Student: The target is a bacterial HigA family addiction module antitoxin: MRISQYQLAKAINVPARRINEIVHGKRAVTPDTGLRLSRYFGLSERFWLNLQMQYDLEVTKDSLQERLDSEVKPLSCHHSKWI

The starting nanobody is: QVQLVETGGGLVQAGGSLRLSCAASGRISSKSDIAWFRQAPGTEREFVALILPNGYALYADSVKGRFVISRDNDKNMAYLQMNSLKSEDTAIYYCGAGSSDLIFLIALFIEYSYWGQGTQVTVSS

Structure prediction before any mutation:
Amino acid sequence: MRISQYQLAKAINVPARRINEIVHGKRAVTPDTGLRLSRYFGLSERFWLNLQMQYDLEVTKDSLQERLDSEVKPLSCHHSKWI
Amino acid sequence: QVQLVETGGGLVQAGGSLRLSCAASGRISSKSDIAWFRQAPGTEREFVALILPNGYALYADSVKGRFVISRDNDKNMAYLQMNSLKSEDTAIYYCGAGSSDLIFLIALFIEYSYWGQGTQVTVSS
């Protein structure tokens, strides 16, 4: 079955603009919207928020990873000095 | 848009195992999400499993602990290892792949065009 963005918005009782903005990357999934989507599709309550976090993390790593390694040293790199 | 072909379905006794394969007819990017859905007669298509490029995997509650999704980027393949199969696992299984973002993921739930013919899995008692 194919569902339009409008039909999805109606099914989960949110404004159609909200779904449109999410699918165009202009709006994050909130806990409220995430719970509604999970119930509609028969998924666990954390499904959408967990995936959003994973996607955001990967995007951030793509832009930050090299700088992160040089700018922040793990605590374990200092461990021998603190004992 | 990548065309995917599912293989490995068949008849298996309850408690048995099957391994499904998802092969690209084109090129699957190592940066793509890969997902499995299934559909039994008279039901809506349901999510089974998803694996992200970084290896993060997510499963439907009904299959968690029994199914394992994996990928082999060198071969442009993804796999669904199905263990401890139950009669309620009987369905046509579909794989899909695309951009690793919420936009594409939502499209997987609402668009038929991302899915192939599927492979039938039948679990007998």

Where do they meet?

Tutor: On a largely hydrophobic, helical patch of the target including V23, F41, F47, W48, L51 and Y55, plus its N-terminal residues. The nanobody uses mainly CDR2 and CDR3. Numbering is sequential along each chain, not an antibody scheme. All structures and binding effects here are computed, not observed.

Student: What's the likely effect of D33L/L50M/E111Q?

Tutor: Likely a large loss in binding. In the parent, our best design so far, CDR1's D33 hydrogen-bonds to target Y55, CDR2's L50 contacts target L51, and CDR3's E111 forms a salt bridge with target R2. Leucine cannot keep that hydrogen bond, but no reliable pose emerges to single out a cause.

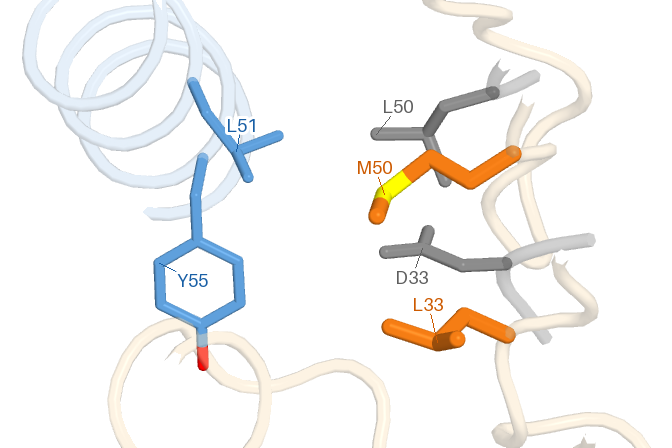
Binder L50M and D33L near target L51 and Y55, with old side chains gray, new ones orange and target residues blue. Throughout, dashed lines are the polar contacts of just the one model drawn; only those that persist from model to model count as bonds in the text.

Student: If the parent acquires I103W, which way would binding move?

Tutor: Probably nowhere, so the parent stays. This CDR3 residue keeps target V23 and trades target H24 for Q5. The position seems to have room for bulk without profiting from it.

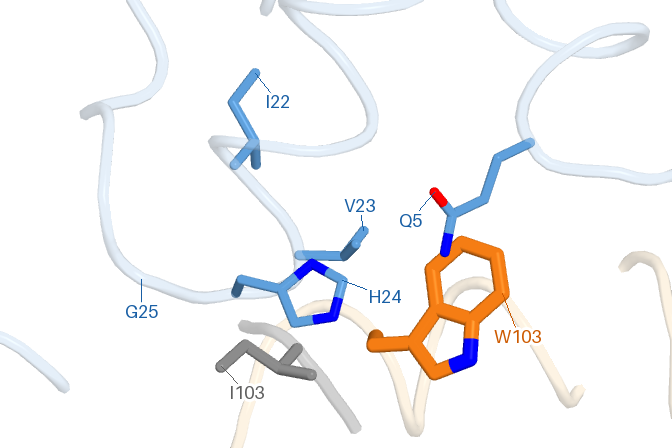
Binder I103W beside target Q5, V23 and H24.

Student: Can I order Y56F/L102K/L105D without worrying about losing binding?

Tutor: No, binding likely drops sharply, and the pose is uncertain. Binder Y56 lies against target Q54, while CDR3's L102 and L105 both cover target W48. Charges on that greasy surface are plausibly costly, though the changes aren't separated.

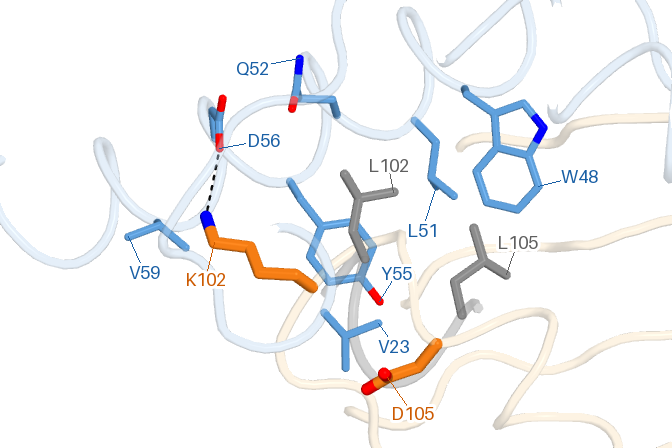
Binder L102K and L105D near target W48, L51 and Y55.

Student: Up, down, or flat: binding after L102S?

Tutor: Down, by prediction, with no dependable pose. The leucine nestles against target W48, Q52 and Y55. Small, polar serine presumably cannot replace that packing.

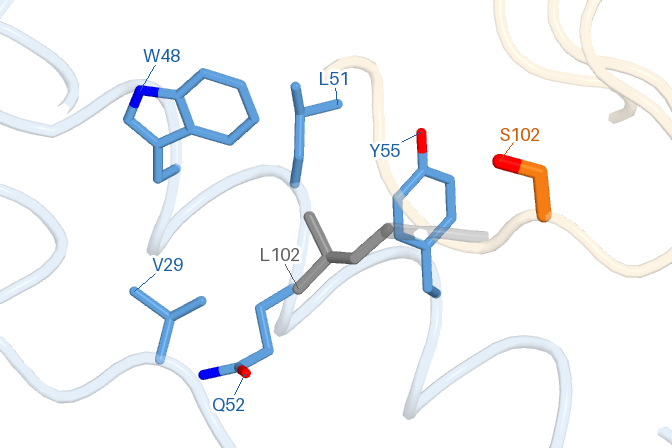
Binder L102S, overlaid on the parent's pose, near target W48, Q52 and Y55.

Student: What's the likely effect of E111Q alone?

Tutor: Likely no real change, and we keep the parent. The salt bridge to target R2 disappears, and glutamine only grazes target M1 and R2. That bridge seems dispensable, which points to D33L or L50M in the first round.

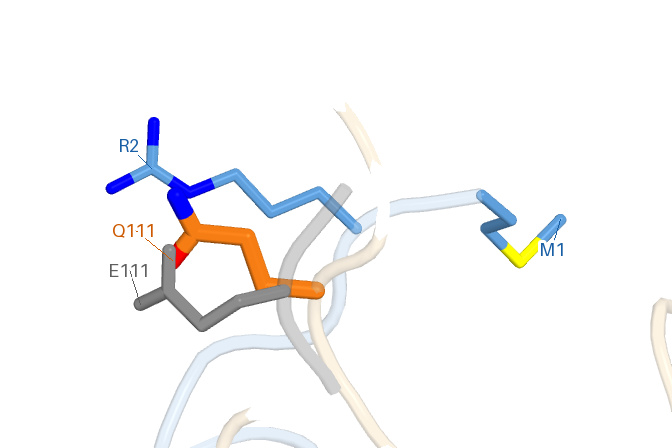
Binder E111Q beside target M1 and R2.

Student: Suppose the parent acquires L105I. Where does binding go?

Tutor: Upward, most likely, and this becomes the parent. Isoleucine keeps target W48 and L51 but gives up target F47. Its branched hydrophobic shape may fit better, though the contacts alone don't explain the gain.

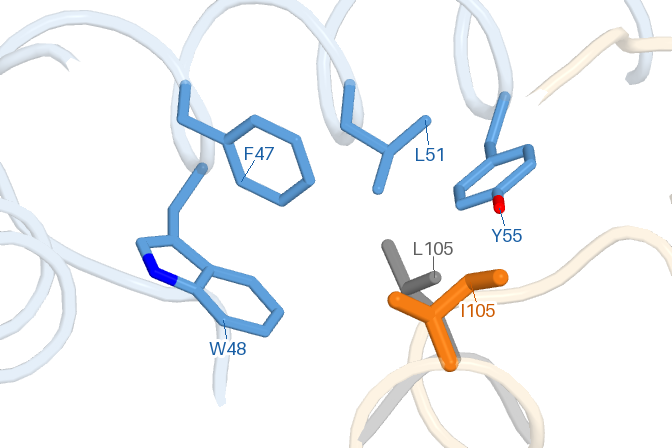
Binder L105I near target F47, W48 and L51.

Student: Can I order D101P without risking binding?

Tutor: No, expect a large drop. CDR3's D101 only brushes target Y55, and proline makes no lasting contact. Yet binder D33 and L52 both lose target Y55, while binder I110 gains target S4 and Q5. Proline's rigid backbone may reshape the loop and shift the nanobody.

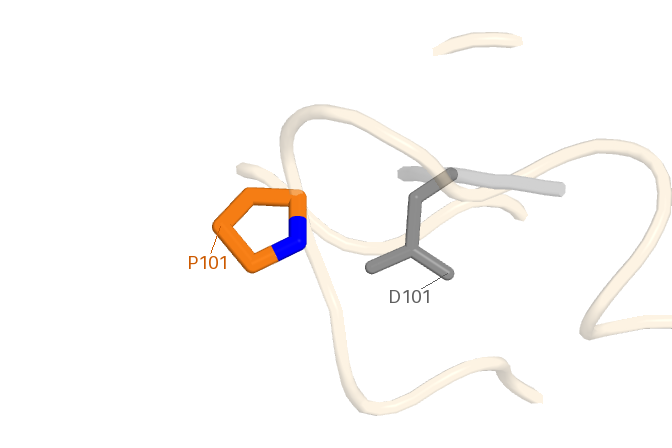
Binder D101P, with the parent overlaid on the new pose and no target residue close enough to draw.

Student: Up, down, or flat after L52F/F109I/I110L?

Tutor: Far down, in the prediction. CDR2's L52 meets target L51, Q54 and Y55. In CDR3, F109 sits among target F41, L43, F47 and W48, and I110 makes a backbone hydrogen bond with target I3. All three stay hydrophobic, so shape may be the problem, but no trustworthy pose shows where.

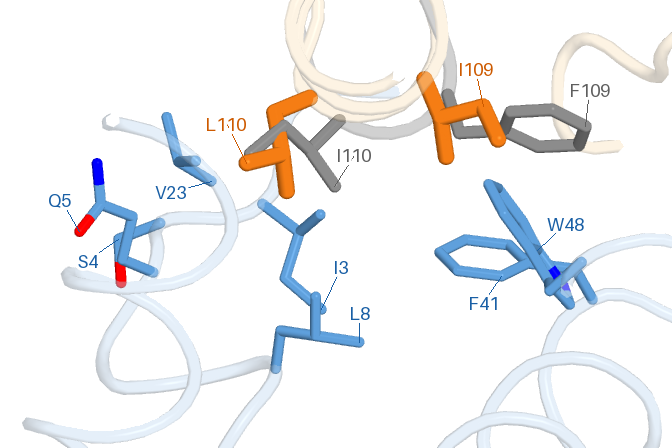
Binder I110L and F109I near target I3, F41 and W48.

Student: What's the likely effect of L58M/A107Q/I110L?

Tutor: Likely a gain, and all three carry forward. CDR2's M58 keeps the leucine's contacts with target F47 and L51. Binder Q107 skims target V23, where alanine had no stable contact. Binder L110 retains the backbone bond to target I3 and also reaches target L8. That added hydrophobic contact may help, but the credit is shared.

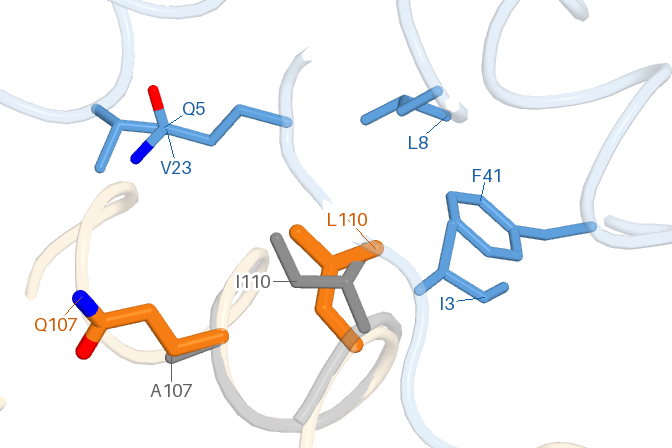
Binder I110L and A107Q near target I3, L8 and V23.

Student: If the parent acquires D33V/F109Y/Y112W, which way would binding move?

Tutor: Steeply downward, most likely. Binder V33 loses target Y55, and Y109 keeps only target F41, perhaps because its hydroxyl suits the hydrophobic cluster poorly. CDR3's W112 adds target R2 but loses tyrosine's hydrogen bond to the target M1 backbone. Binder L110's backbone bond goes too. No single change can be blamed.

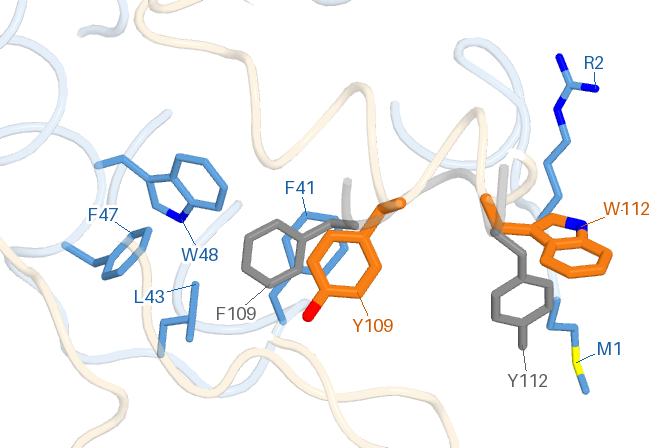
Binder F109Y and Y112W near target M1, R2, F41 and W48.

Student: Can I order Y56R/L102Q/I103P without losing binding?

Tutor: No, binding likely falls a long way, with no convincing pose. The replaced residues contact target Q54, the W48 patch and the V23 to G25 stretch, respectively. Polar glutamine at binder 102 echoes L102S, though the arginine or proline could also hurt.

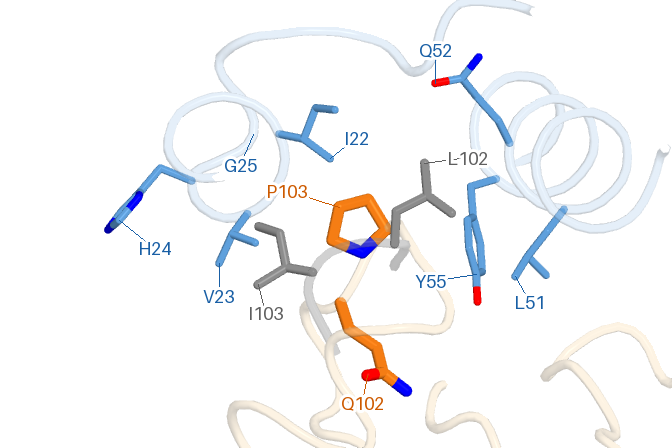
Binder L102Q and I103P, overlaid on the parent's pose, near target V23, H24, L51 and Y55.

Student: Up, down, or flat after L52V/L102R/E111R?

Tutor: Predicted far down, with the pose unresolved. Valine shortens a binder side chain that reaches target Y55, R102 brings charge to the target's W48 patch, and R111 puts a like charge by target R2. Any could contribute.

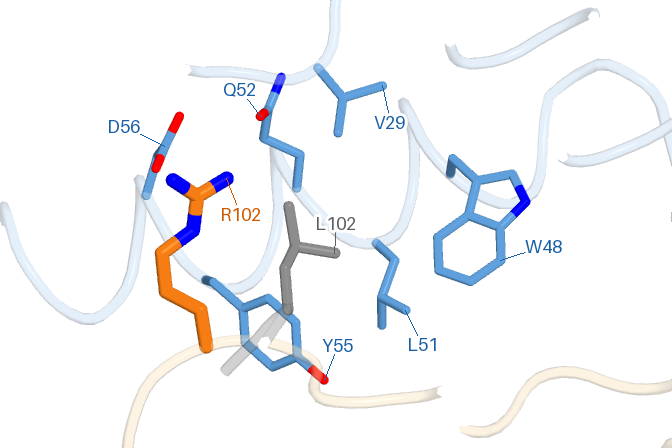
Binder L102R, overlaid on the parent's pose, near target W48, L51 and Y55.

Student: What's the likely effect of I103G?

Tutor: Likely a gain, giving a new parent. Isoleucine rests on target V23, H24 and G25, whereas glycine hardly reaches target I22 and V23. Meanwhile, binder L102 gains target V29 and binder Q107 settles onto V23, though a few other contacts lapse. With tryptophan neutral here, side-chain packing seems unimportant, and glycine's flexibility may help its neighbours seat.

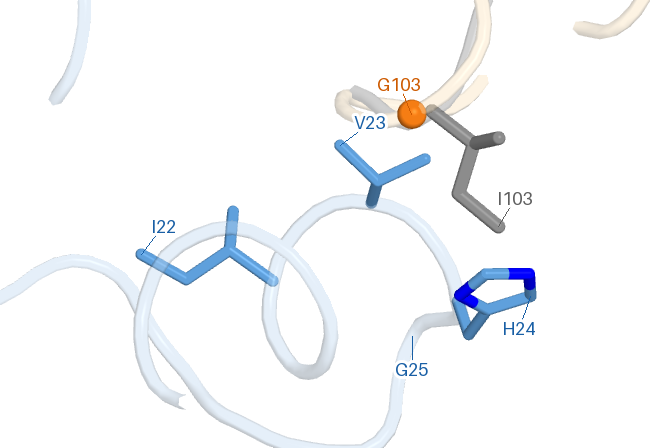
Binder I103G beside target I22, V23, H24 and G25.

Student: Suppose the parent acquires N54S/S100G/D101P. Where does binding go?

Tutor: Downward, most likely. CDR2's S54 keeps the hydrogen bond to target E58 but loses the packing. Binder 100 still just brushes target Y55, and P101 now meets target H24 and G25. Despite further new contacts, binder D33 and L52 lose target Y55, as with D101P alone, so I suspect the proline.

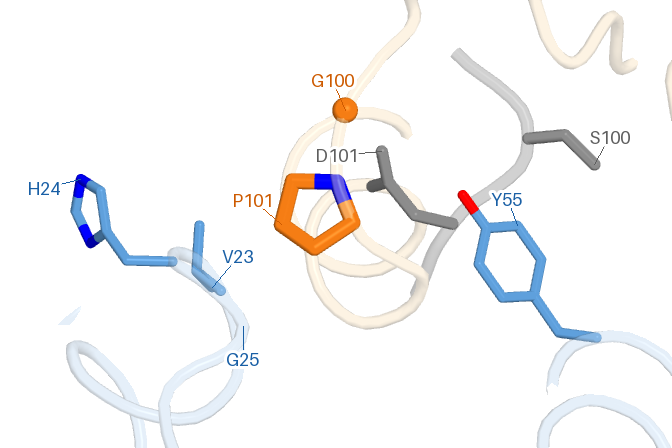
Binder D101P and S100G near target H24, G25 and Y55.

Student: Can I order I28T/E111G/Y112G without risking binding?

Tutor: Yes, binding should improve, and this becomes the parent. CDR1 position 28 has no lasting target contact either way. The glycines give up the salt bridge to target R2 and the packing on target M1, while binder F109 regains target F47. A looser loop may seat that ring better, but no change is isolated.

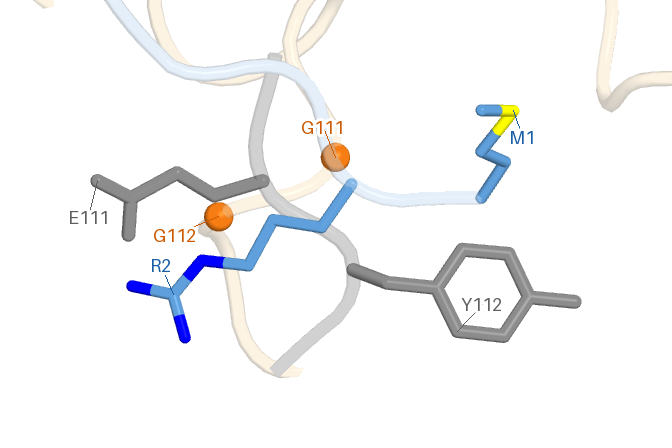
Binder E111G and Y112G beside target M1 and R2.

Student: Up, down, or flat after L52A?

Tutor: Far down, as modelled. Alanine loses the leucine's hold on target L51, Q54 and Y55. Binder D33 and L102 also lose target Y55, though binder D101 picks it up. The leucine appears to support that whole corner of the interface.

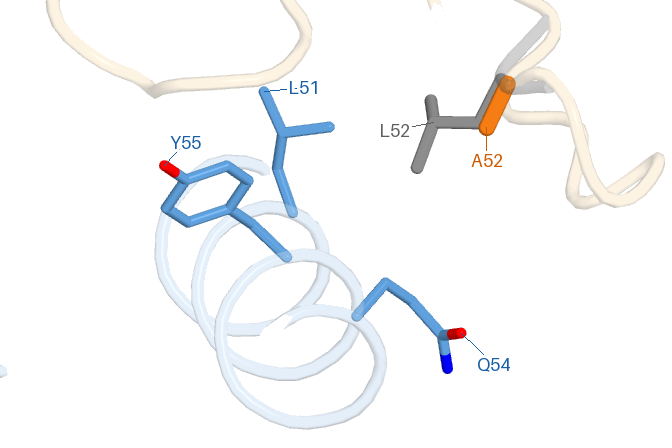
Binder L52A near target L51, Q54 and Y55.

Student: What's the likely effect of F109K?

Tutor: Likely a large loss. Lysine keeps target F41 but loses target L43, F47 and W48, and binder L102 slips off W48 too. A flexible, charged chain is presumably a poor substitute for a ring among aromatics.

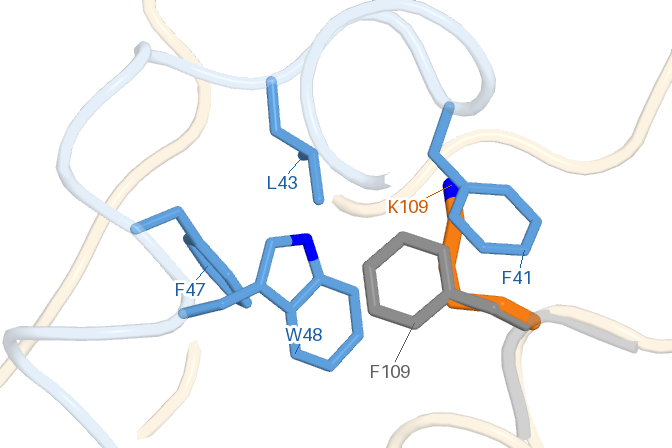
Binder F109K near target F41, L43, F47 and W48.

Student: Which design comes out best?

Tutor: The one carrying I28T/L58M/I103G/L105I/A107Q/I110L/E111G/Y112G. It has a confidently modelled interface and is predicted to bind far better than the start: QVQLVETGGGLVQAGGSLRLSCAASGRTSSKSDIAWFRQAPGTEREFVALILPNGYAMYADSVKGRFVISRDNDKNMAYLQMNSLKSEDTAIYYCGAGSSDLGFIIQLFLGGSYWGQGTQVTVSS

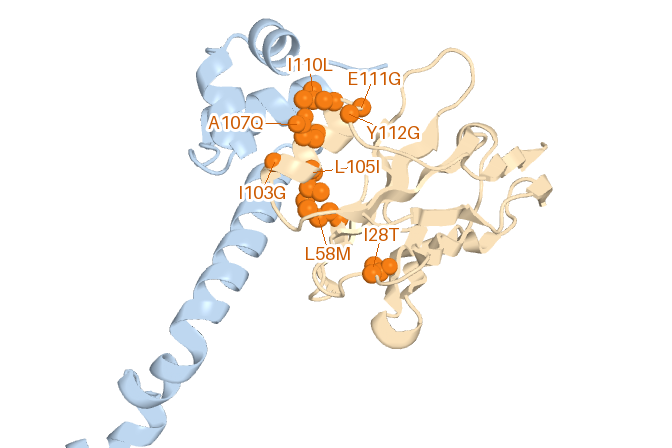
The final complex, with target pale blue, binder pale orange and side chains differing from the start as orange spheres.

Student: So what does this target want from a binder?

Tutor: The predictions favor well-fitted hydrophobic side chains: phenylalanine at binder 109 among target F41, L43, F47 and W48, leucine at 102 and isoleucine at 105 over target W48 and L51, and leucine at 52 against target Y55. The better designs also keep binder D33's hydrogen bond to target Y55 and binder 110's backbone bond to target I3.

Glycine is favored at binder 103 and accommodated at 111 and 112, and the salt bridge to target R2 looks optional. The predictions argue against polar or charged replacements at binder 102 and 109, trimming 52, and proline at 101. Every modelled variant that loosens the grip of binder D33 and L52 on target Y55 fares worse.